# Substitutions in an antibody Fv against a bacterial cupin

The starting design was an antibody Fv modelled against a bacterial cupin type-1 domain-containing protein.

Target: MLNVLQGIPYQAEGMGKRKLVDEKHLLVMQIALRAGQAVPQHNANSNVHLLVLSGEVTVTIDNDGHMLKQGDLLAVAFKSAMSIKNIGAQEATFLVIKTPNPCEMQK

Starting design: VH: QVQLVQSGAEVKKPGASVKVSCKASGYTFTKYTIVWVRQAPGQGLEWMGDLKPKDGWTFYSENFKGRVTMTRDTSTSTVYMELSSLRSEDTAVYYCARARPNGSLFDHWGQGTLVTVSS VL: DIQMTQSPSSLSASVGDRVTITCQASQDIIDFLSWYQQKPGKAPKLLIYYAFQLEDGVPSRFSGSGSGQDYTLTISSLQPEDFATYYCLQDFDRPLTFGQGTKLEIK

Predicted complex (target, then binder):
């Protein structure tokens, strides 16, 4: 059993991240962003749900902006262009939940 | 102490198969993905595929599809990689490596197994 | 598939030099990049993961930088034991792909 609110991998340079689950039908990453840090734009390689555990982040999906706070759950469809930024003054951490594991999307 | 110990060197003829073992110790075998990477003489590293010991789920590189099979025996904490229809260009050192729990970071590597394919 | 192009293919340097080695990915890999050191006849050794993070037991003269598609390994003051071949690896998506390697030789 892992408590995802313990040992959150905040980094001085670049986004912090750790892989929590890597199974055939499920990939879960935890992302940790200090103030001003970002996940650069990329295309979602599976169907994604973002769950904010603490703090706030701005998520852009195909040019549509979403402000997410603690407890918010947002779906991001496969192949959507996605970027995430912590524009606030506080640290933020969230889960990136992918179903299925991205390697299974092309089967 | 985490260890991955591989079987010894093999000499094979073209068209044969080889099965390399990788015995893990010093950690919970079912928690870590095992990855196979090969290196031809004087060449770089090439990922072949990975296996999750817990349920046997595998994903193979397209370069080896149809020729590679990875299996495990949880009772002996051993992973196997079998490569069939061997060609001279399959001459390489074959490594097993452990990926961190829920990660893709190869933090421990076996000693490597030289497979020589010669006519 | 994500292609990793590593530069230079080989490099000669003296003890005490600052050395940089670069990897370029064919798409954004959002810091899913690691660096490995390999000495002749030995298995590779993990140096840096998630682009920036130093593996335990690796000397602080090693550092990683970059973002998006472009990443750099720096050795701030080259030591005799640093002469080896260096590889980057992307793990953003399967298939996992290595750069072709950079051989660092003593001048």
């Amino acid at each position: 059993m892992l408590n995802v609110l313990q040992g959150i991998p905040y980094q001085a340079e670049g986004m912090g991240k750790r892989k929590l689950v890597d199974e055939k039908h499920l990939l879960v990453m935890q992302i940790a962003l200090r103030a001003g840090q970002a996940v650069p734009q990329h295309n979602a390689n599976s169907n994604v749900h973002l769950l904010v555990l603490s703090g706030e982040v701005t998520v852009t999906i195909d040019n549509d902006g979403h402000m997410l706070k603690q407890g918010d759950l947002l779906a991001v469809a496969f192949k959507s262009a996605m970027s995430i930024k912590n524009i606030g003054a506080q640290e933020a951490t969230f889960l990136v939940i992918k179903t299925p594991n991205p390697c299974e999307m092309q089967k | 102490q985490v260890q991955l110990v591989q079987s010894g060197a093999e000499v094979k003829k073209p068209g044969a198969s080889v099965k390399v073992s990788c015995k893990a110790s010093g950690y919970t075998f079912t928690k870590y993905t095992i990855v196979w990477v090969r290196q031809a003489p004087g060449q770089g590293l090439e990922w072949m595929g990975d296996l999750k010991p817990k349920d046997g789920w595998t994903f193979y590189s397209e370069n080896f599809k149809g020729r590679v099979t990875m299996t495990r025996d949880t009772s002996t904490s051993t992973v196997y990689m079998e490569l069939s229809s061997l060609r001279s260009e399959d001459t390489a050192v074959y490594y097993c490596a452990r990926a961190r729990p829920n990660g893709s970071l190869f933090d421990h590597w076996g000693q490597g197994t030289l497979v020589t394919v010669s006519s | 598939d994500i292609q990793m192009t590593q530069s230079p293919s080989s490099l000669s340097a003296s003890v005490g030099d600052r050395v940089t080695i670069t990897c370029q990915a064919s798409q954004d890999i959002i810091d899913f990049l690691s660096w490995y050191q390999q000495k002749p006849g030995k298995a590779p050794k993990l140096l840096i993961y998630y682009a920036f993070q130093l593996e335990d037991g690796v000397p602080s003269r090693f550092s990683g930088s970059g973002s998006g598609q472009d990443y750099t390994l720096t050795i701030s003051s080259l030591q005799p034991e640093d002469f080896a071949t260096y590889y980057c690896l992307q793990d953003f998506d399967r298939p996992l792909t290595f750069g072709q390697g950079t051989k660092l030789e003593i001048k």

Numbering runs sequentially along each chain, not by an antibody scheme. All structures and outcomes came from structure prediction, and none was measured in an assay.

The light chain surrounded target K17, a strand residue: the backbones of light I30 and D31 hydrogen-bonded to it, while light F32 and Y50 lay against it. Heavy CDR-H2 met target D22, E23 and K24. Heavy W57, heavy F59 and light R94 gathered around C103 in a target helix.

## Variant 1: heavy W57F and light Q53S/R94Y

Heavy W57 had touched target E23, K24, N101 and C103 and hydrogen-bonded to E104. Light Q53 had bonded to target Q11, and light R94 had touched C103. Computed binding went down sharply. The Fv could not be placed reliably, and no single substitution could be blamed.

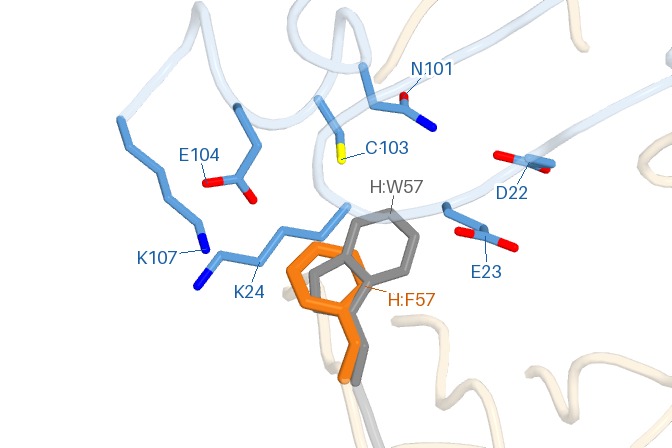
Heavy W57F, with the old side chain gray, the new one orange, and target residues including E23, K24 and E104 blue. Here and below, any dashes link polar atoms that lie close in one sampled model; the text goes by what most predictions agree on, which may be fewer bonds.

## Variant 2: heavy F59Y and light R94Y

Both original residues had rested against target C103. Computed binding was essentially unchanged, so the starting design remained the template. The tyrosines kept that contact and reached target K107 and Q106, but heavy K52 lost its bond to the target D22 backbone. Gains and losses may have cancelled.

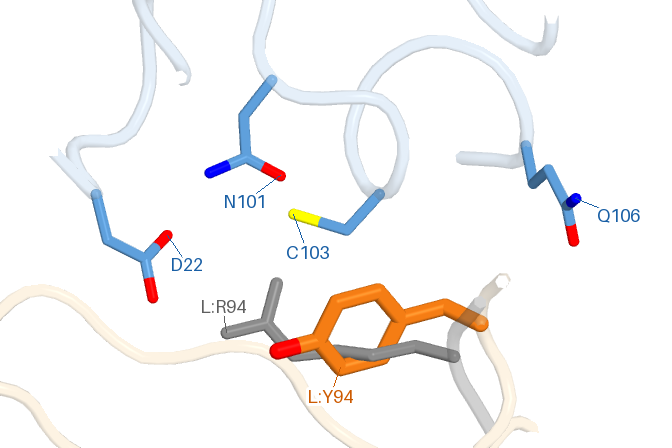
Light R94Y beside target D22, C103 and Q106.

## Variant 3: heavy N102Q and light F52T

Heavy N102 had only grazed target K19, whereas light F52 had covered target loop residues E13 and G14. The pair was predicted to diminish binding greatly, and no dependable pose emerged. Threonine may have covered that loop poorly compared with a flat ring, although its effect was not isolated.

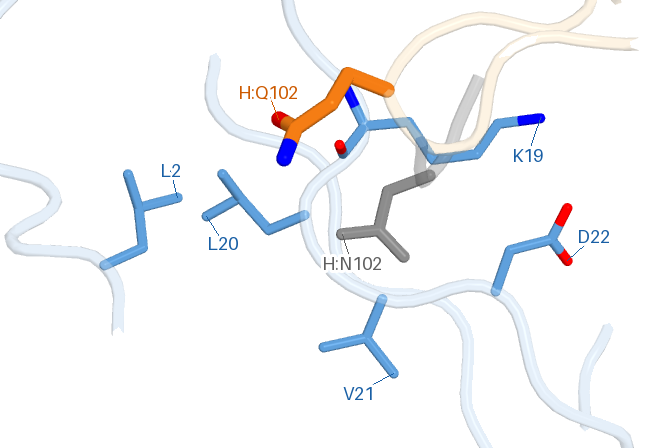
Heavy N102Q near target K19, L20, V21 and D22.

## Variant 4: light R94W

Light R94, in CDR-L3, had leaned on target C103. With tryptophan there, computed binding went up, and this variant became the template. The indole still touched C103, and heavy S104 gained a hydrogen bond to target K19. Heavy K52 lost its bond to the target D22 backbone, but heavy D55 no longer sat near the like-charged target E23. The benefit may thus have been indirect.

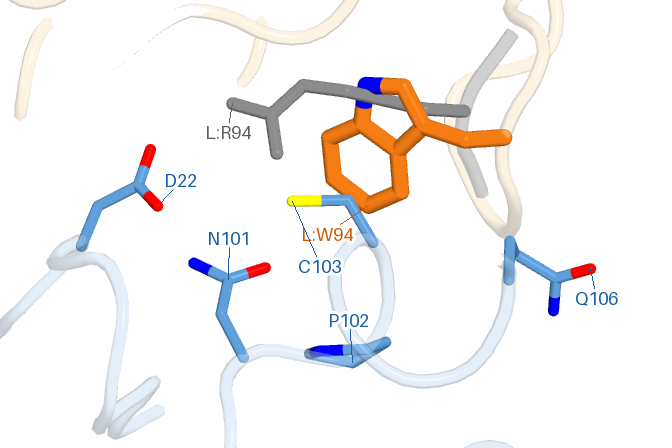
Light R94W beside target N101, P102 and C103.

## Variant 5: heavy K52R/N102Y/S104W

In the template, heavy K52 formed a salt bridge with target D22, while heavy S104 and the heavy N102 backbone hydrogen-bonded to target K19. Computed binding went down steeply. The pose was uncertain, but the larger side chains may together have crowded this polar patch.

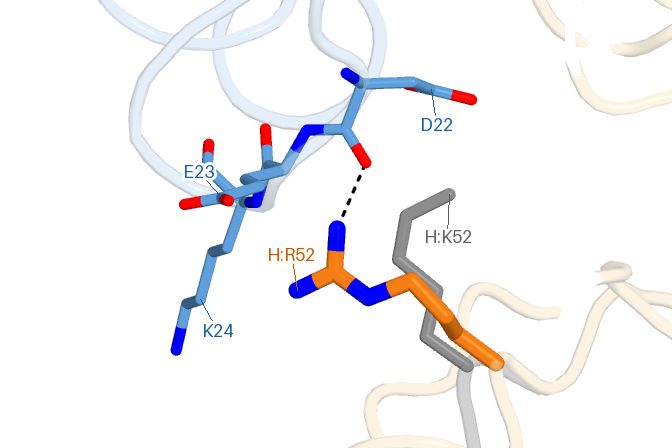
Heavy K52R with target D22, E23 and K24.

## Variant 6: light D31F/F32W

The light D31 backbone had bonded to target K17, and light F32 had lain against target K17 and M29. These substitutions were predicted to diminish binding severely. No trustworthy complex resulted; added bulk may have displaced CDR-L1 from the strand.

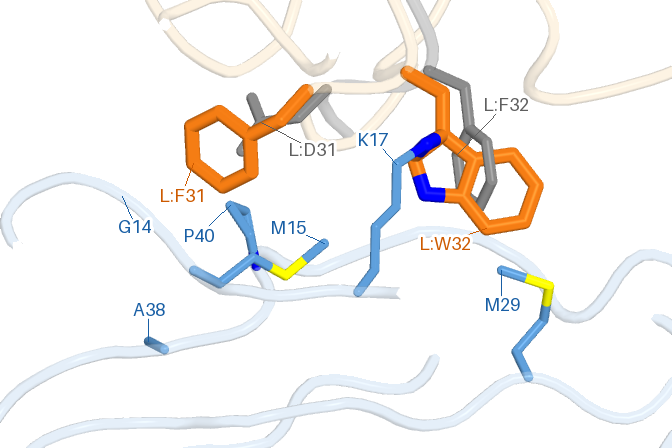
Light D31F/F32W near target M15, K17 and M29.

## Variant 7: heavy P101M and light F32M

Heavy P101 had brushed target K19, and light F32 had contacted target K17 and M29. A large drop in computed binding followed, with no settled placement. Losing either the proline's rigidity or the phenylalanine's flat face could have been responsible.

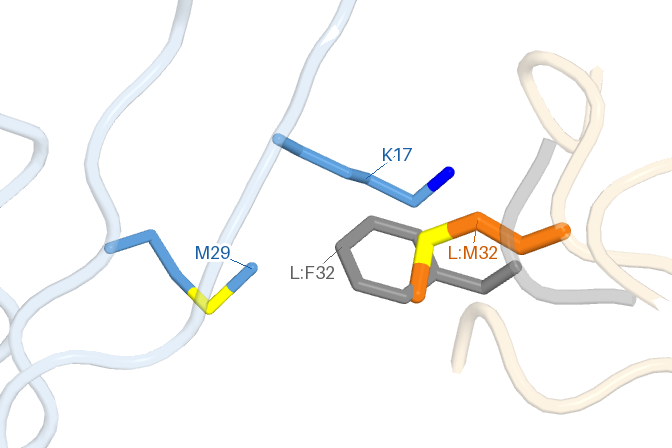
Light F32M with target K17 and M29.

## Variant 8: light I30Y/F32W/Y50T

All three original residues had contacted target K17, and light I30 had also touched target P40 and H42. Computed binding went far down. New contacts could not be assigned, but reshaping several sides of the lysine's pocket plausibly spoiled the fit.

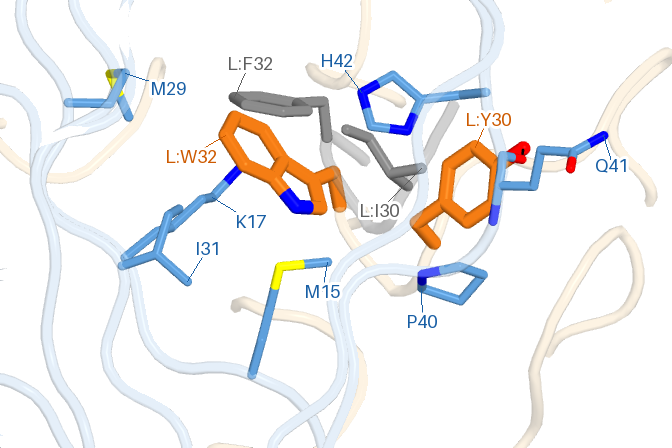
Light I30Y/F32W among target K17, M29, P40 and H42.

## Variant 9: heavy K52H/W57F and light W94K

Heavy K52 had paired with target D22, heavy W57 had bonded to target E104, and both tryptophans had touched target C103. The combination was predicted to diminish binding strongly and left the pose unresolved. Histidine is mostly uncharged and phenylalanine lacks a side-chain donor, so lost polar contacts may have contributed.

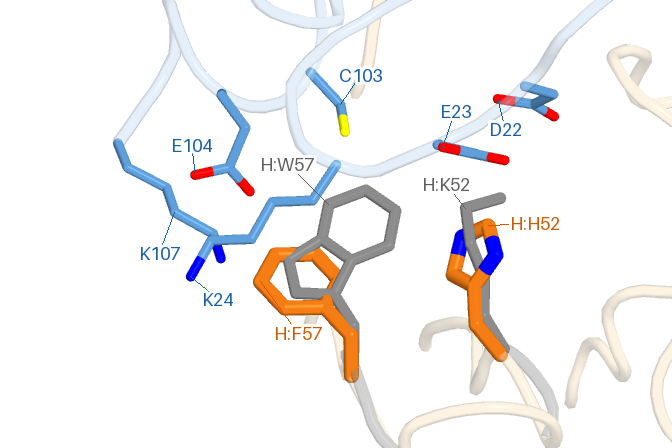
Heavy K52H/W57F, laid onto the earlier design's pose, near target D22, K24 and E104.

## Variant 10: light F92W/W94R/L96Y

Light F92 had contacted target H42 and N45, light W94 had touched target C103, and light L96 had lacked a consistent partner. Computed binding went up substantially, and all three substitutions entered the template.

Light W92 lay against target H42 and N45. The restored light R94 kept C103 and now formed a salt bridge with target D22, which heavy K52 gave up. Light Y96 just reached target K19 and D22. The larger aromatic neighbours may have positioned the arginine better than at the start, although individual contributions were not separated.

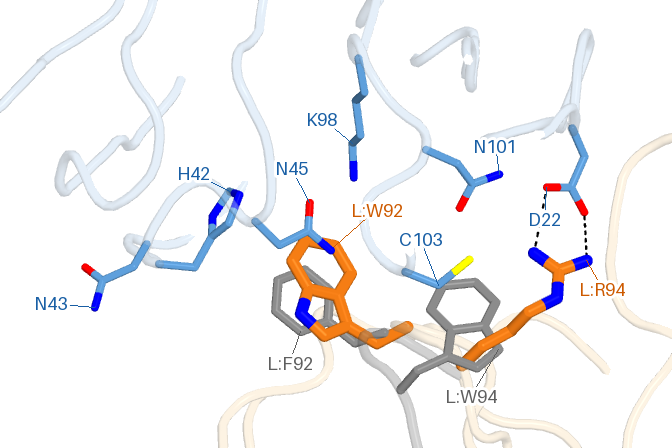
Light F92W/W94R with target D22, H42, N45 and C103.

## Variant 11: heavy G103Q

Heavy G103, in CDR-H3, had made marginal contact with target K19. Computed binding held about level, and the template kept glycine. Glutamine likewise only skimmed K19, while hydrogen bonds were gained and lost elsewhere. There seemed to be room for a side chain but little for it to do.

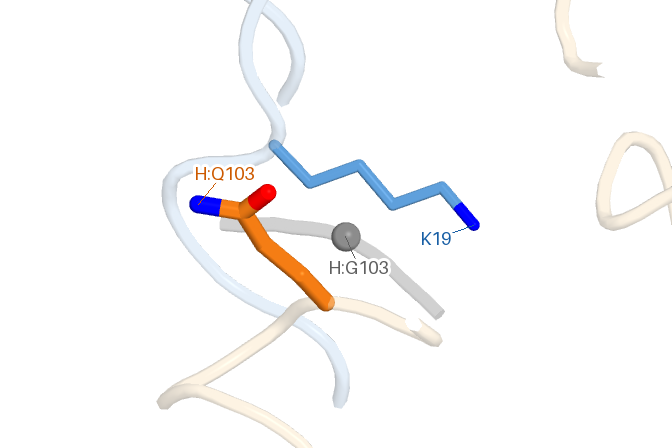
Heavy G103Q beside target K19.

## Variant 12: heavy W57E and light D93E

Heavy W57 had spanned target E23, K24, N101, C103 and E104. Light D93 had touched target P102, bonded to the C103 backbone and formed a salt bridge with K107. The pair was predicted to boost binding and was carried forward.

Heavy E57 hydrogen-bonded to the target K24 backbone, and light E93 to target N45. The heavy T58 backbone also bonded to K24, and heavy F59 settled against target E23 and K24. Removing the indole may have let CDR-H2 approach this stretch, although neither glutamate was tested alone.

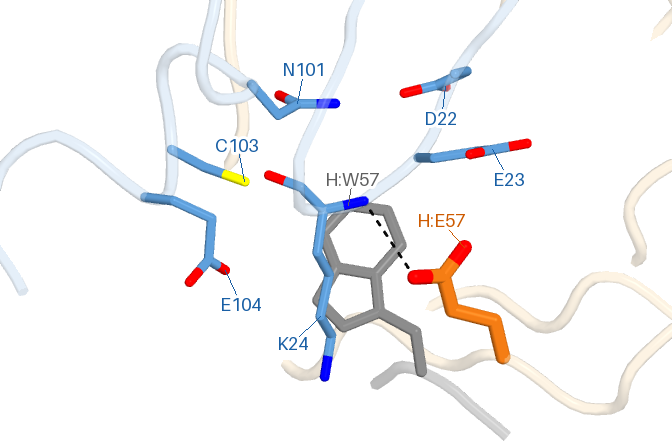
Heavy W57E near target E23, K24 and C103.

## Variant 13: light F32I

Light F32 had still rested on target K17 and M29. Isoleucine sent computed binding sharply down. It kept K17 but lost M29, and the backbone bonds from light I30 and D31 to K17 disappeared. The phenyl ring probably braced the loop, consistent with the losses in variants carrying tryptophan or methionine here.

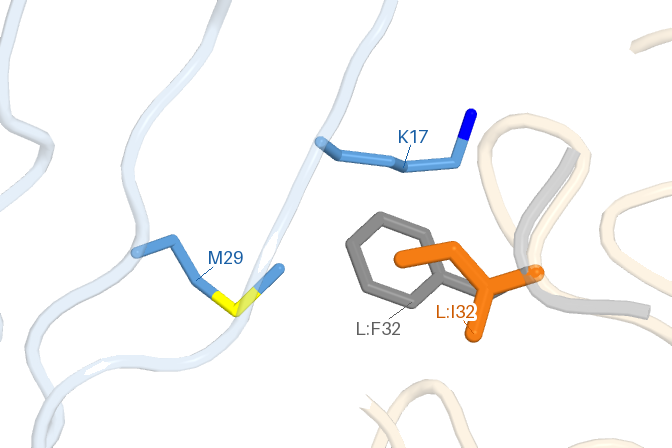
Light F32I with target K17 and M29.

## Variant 14: heavy G103P

Heavy G103 had sat at the fringe of target K19. Proline was predicted to diminish binding. It made no persistent target contact, a change too small to explain the result. Since glutamine was tolerated, proline's constrained backbone was a likelier cause than size.

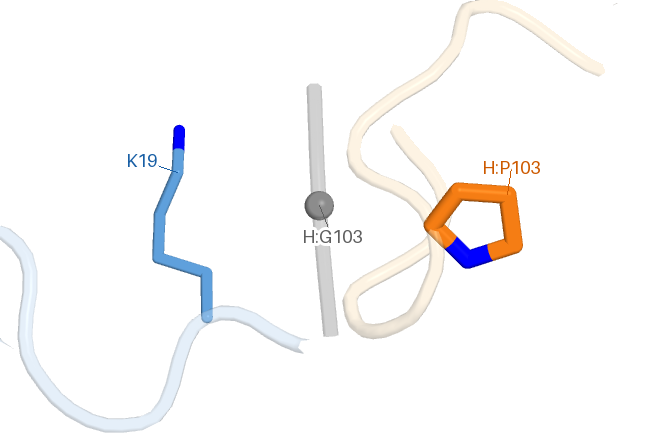
Heavy G103P beside target K19.

## Variant 15: heavy F59L/S104D

Heavy F59 had covered target E23, K24, N101 and C103, and heavy S104 had hydrogen-bonded to target K19. Computed binding went down. Leucine retained only K24 and C103, and heavy E57 and T58 lost their bonds to K24. Aspartate formed a salt bridge with K19 but lay near the negative target D22. Reduced packing, repulsion or both may have outweighed the new bridge.

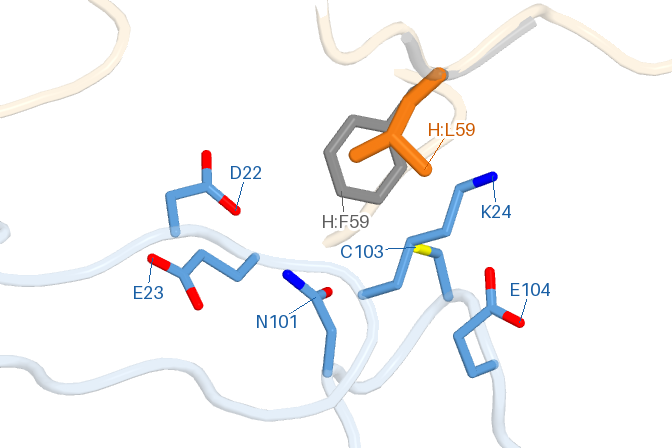
Heavy F59L among target E23, K24, N101 and C103.

## The final design: heavy W57E and light F92W/D93E/L96Y

Variant 12 was the best overall, with a confidently modelled interface and computed binding far above that of the starting design.

Final design: VH: QVQLVQSGAEVKKPGASVKVSCKASGYTFTKYTIVWVRQAPGQGLEWMGDLKPKDGETFYSENFKGRVTMTRDTSTSTVYMELSSLRSEDTAVYYCARARPNGSLFDHWGQGTLVTVSS VL: DIQMTQSPSSLSASVGDRVTITCQASQDIIDFLSWYQQKPGKAPKLLIYYAFQLEDGVPSRFSGSGSGQDYTLTISSLQPEDFATYYCLQDWERPYTFGQGTKLEIK

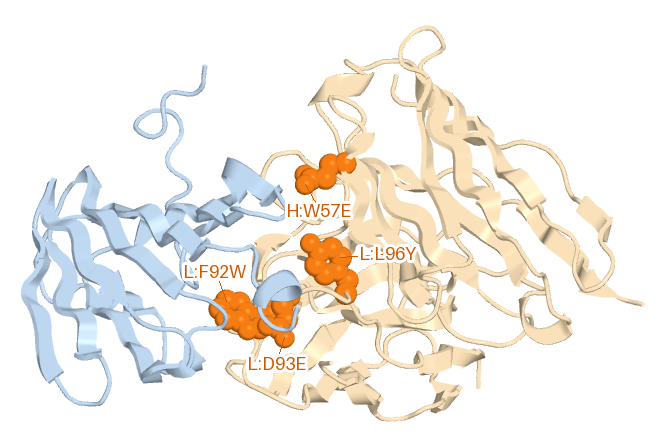
The final complex, with the target pale blue, the binder pale orange and side chains that differ from the start as orange spheres.

## What the predictions favored

The clearest preference was for phenylalanine at light 32, lying against target K17 and M29 beside the backbone bonds of light I30 and D31. In CDR-L3, the predictions favored a combination: light W92 against target H42 and N45, light R94 pairing with target D22, and light Y96, whose hydrogen bond to target K19 appeared in the final model.

Around target E23 and K24, they favored a hydrogen-bonding glutamate at heavy 57, introduced together with light E93, and an aromatic ring at heavy 59. Near target K19, the modest polar side chains of heavy N102 and S104 were retained.

The substitutions most clearly to avoid were light F32I and heavy G103P. Combined variants also argued, less directly, against extra bulk around target K17 and K19 and against a negative charge beside target D22.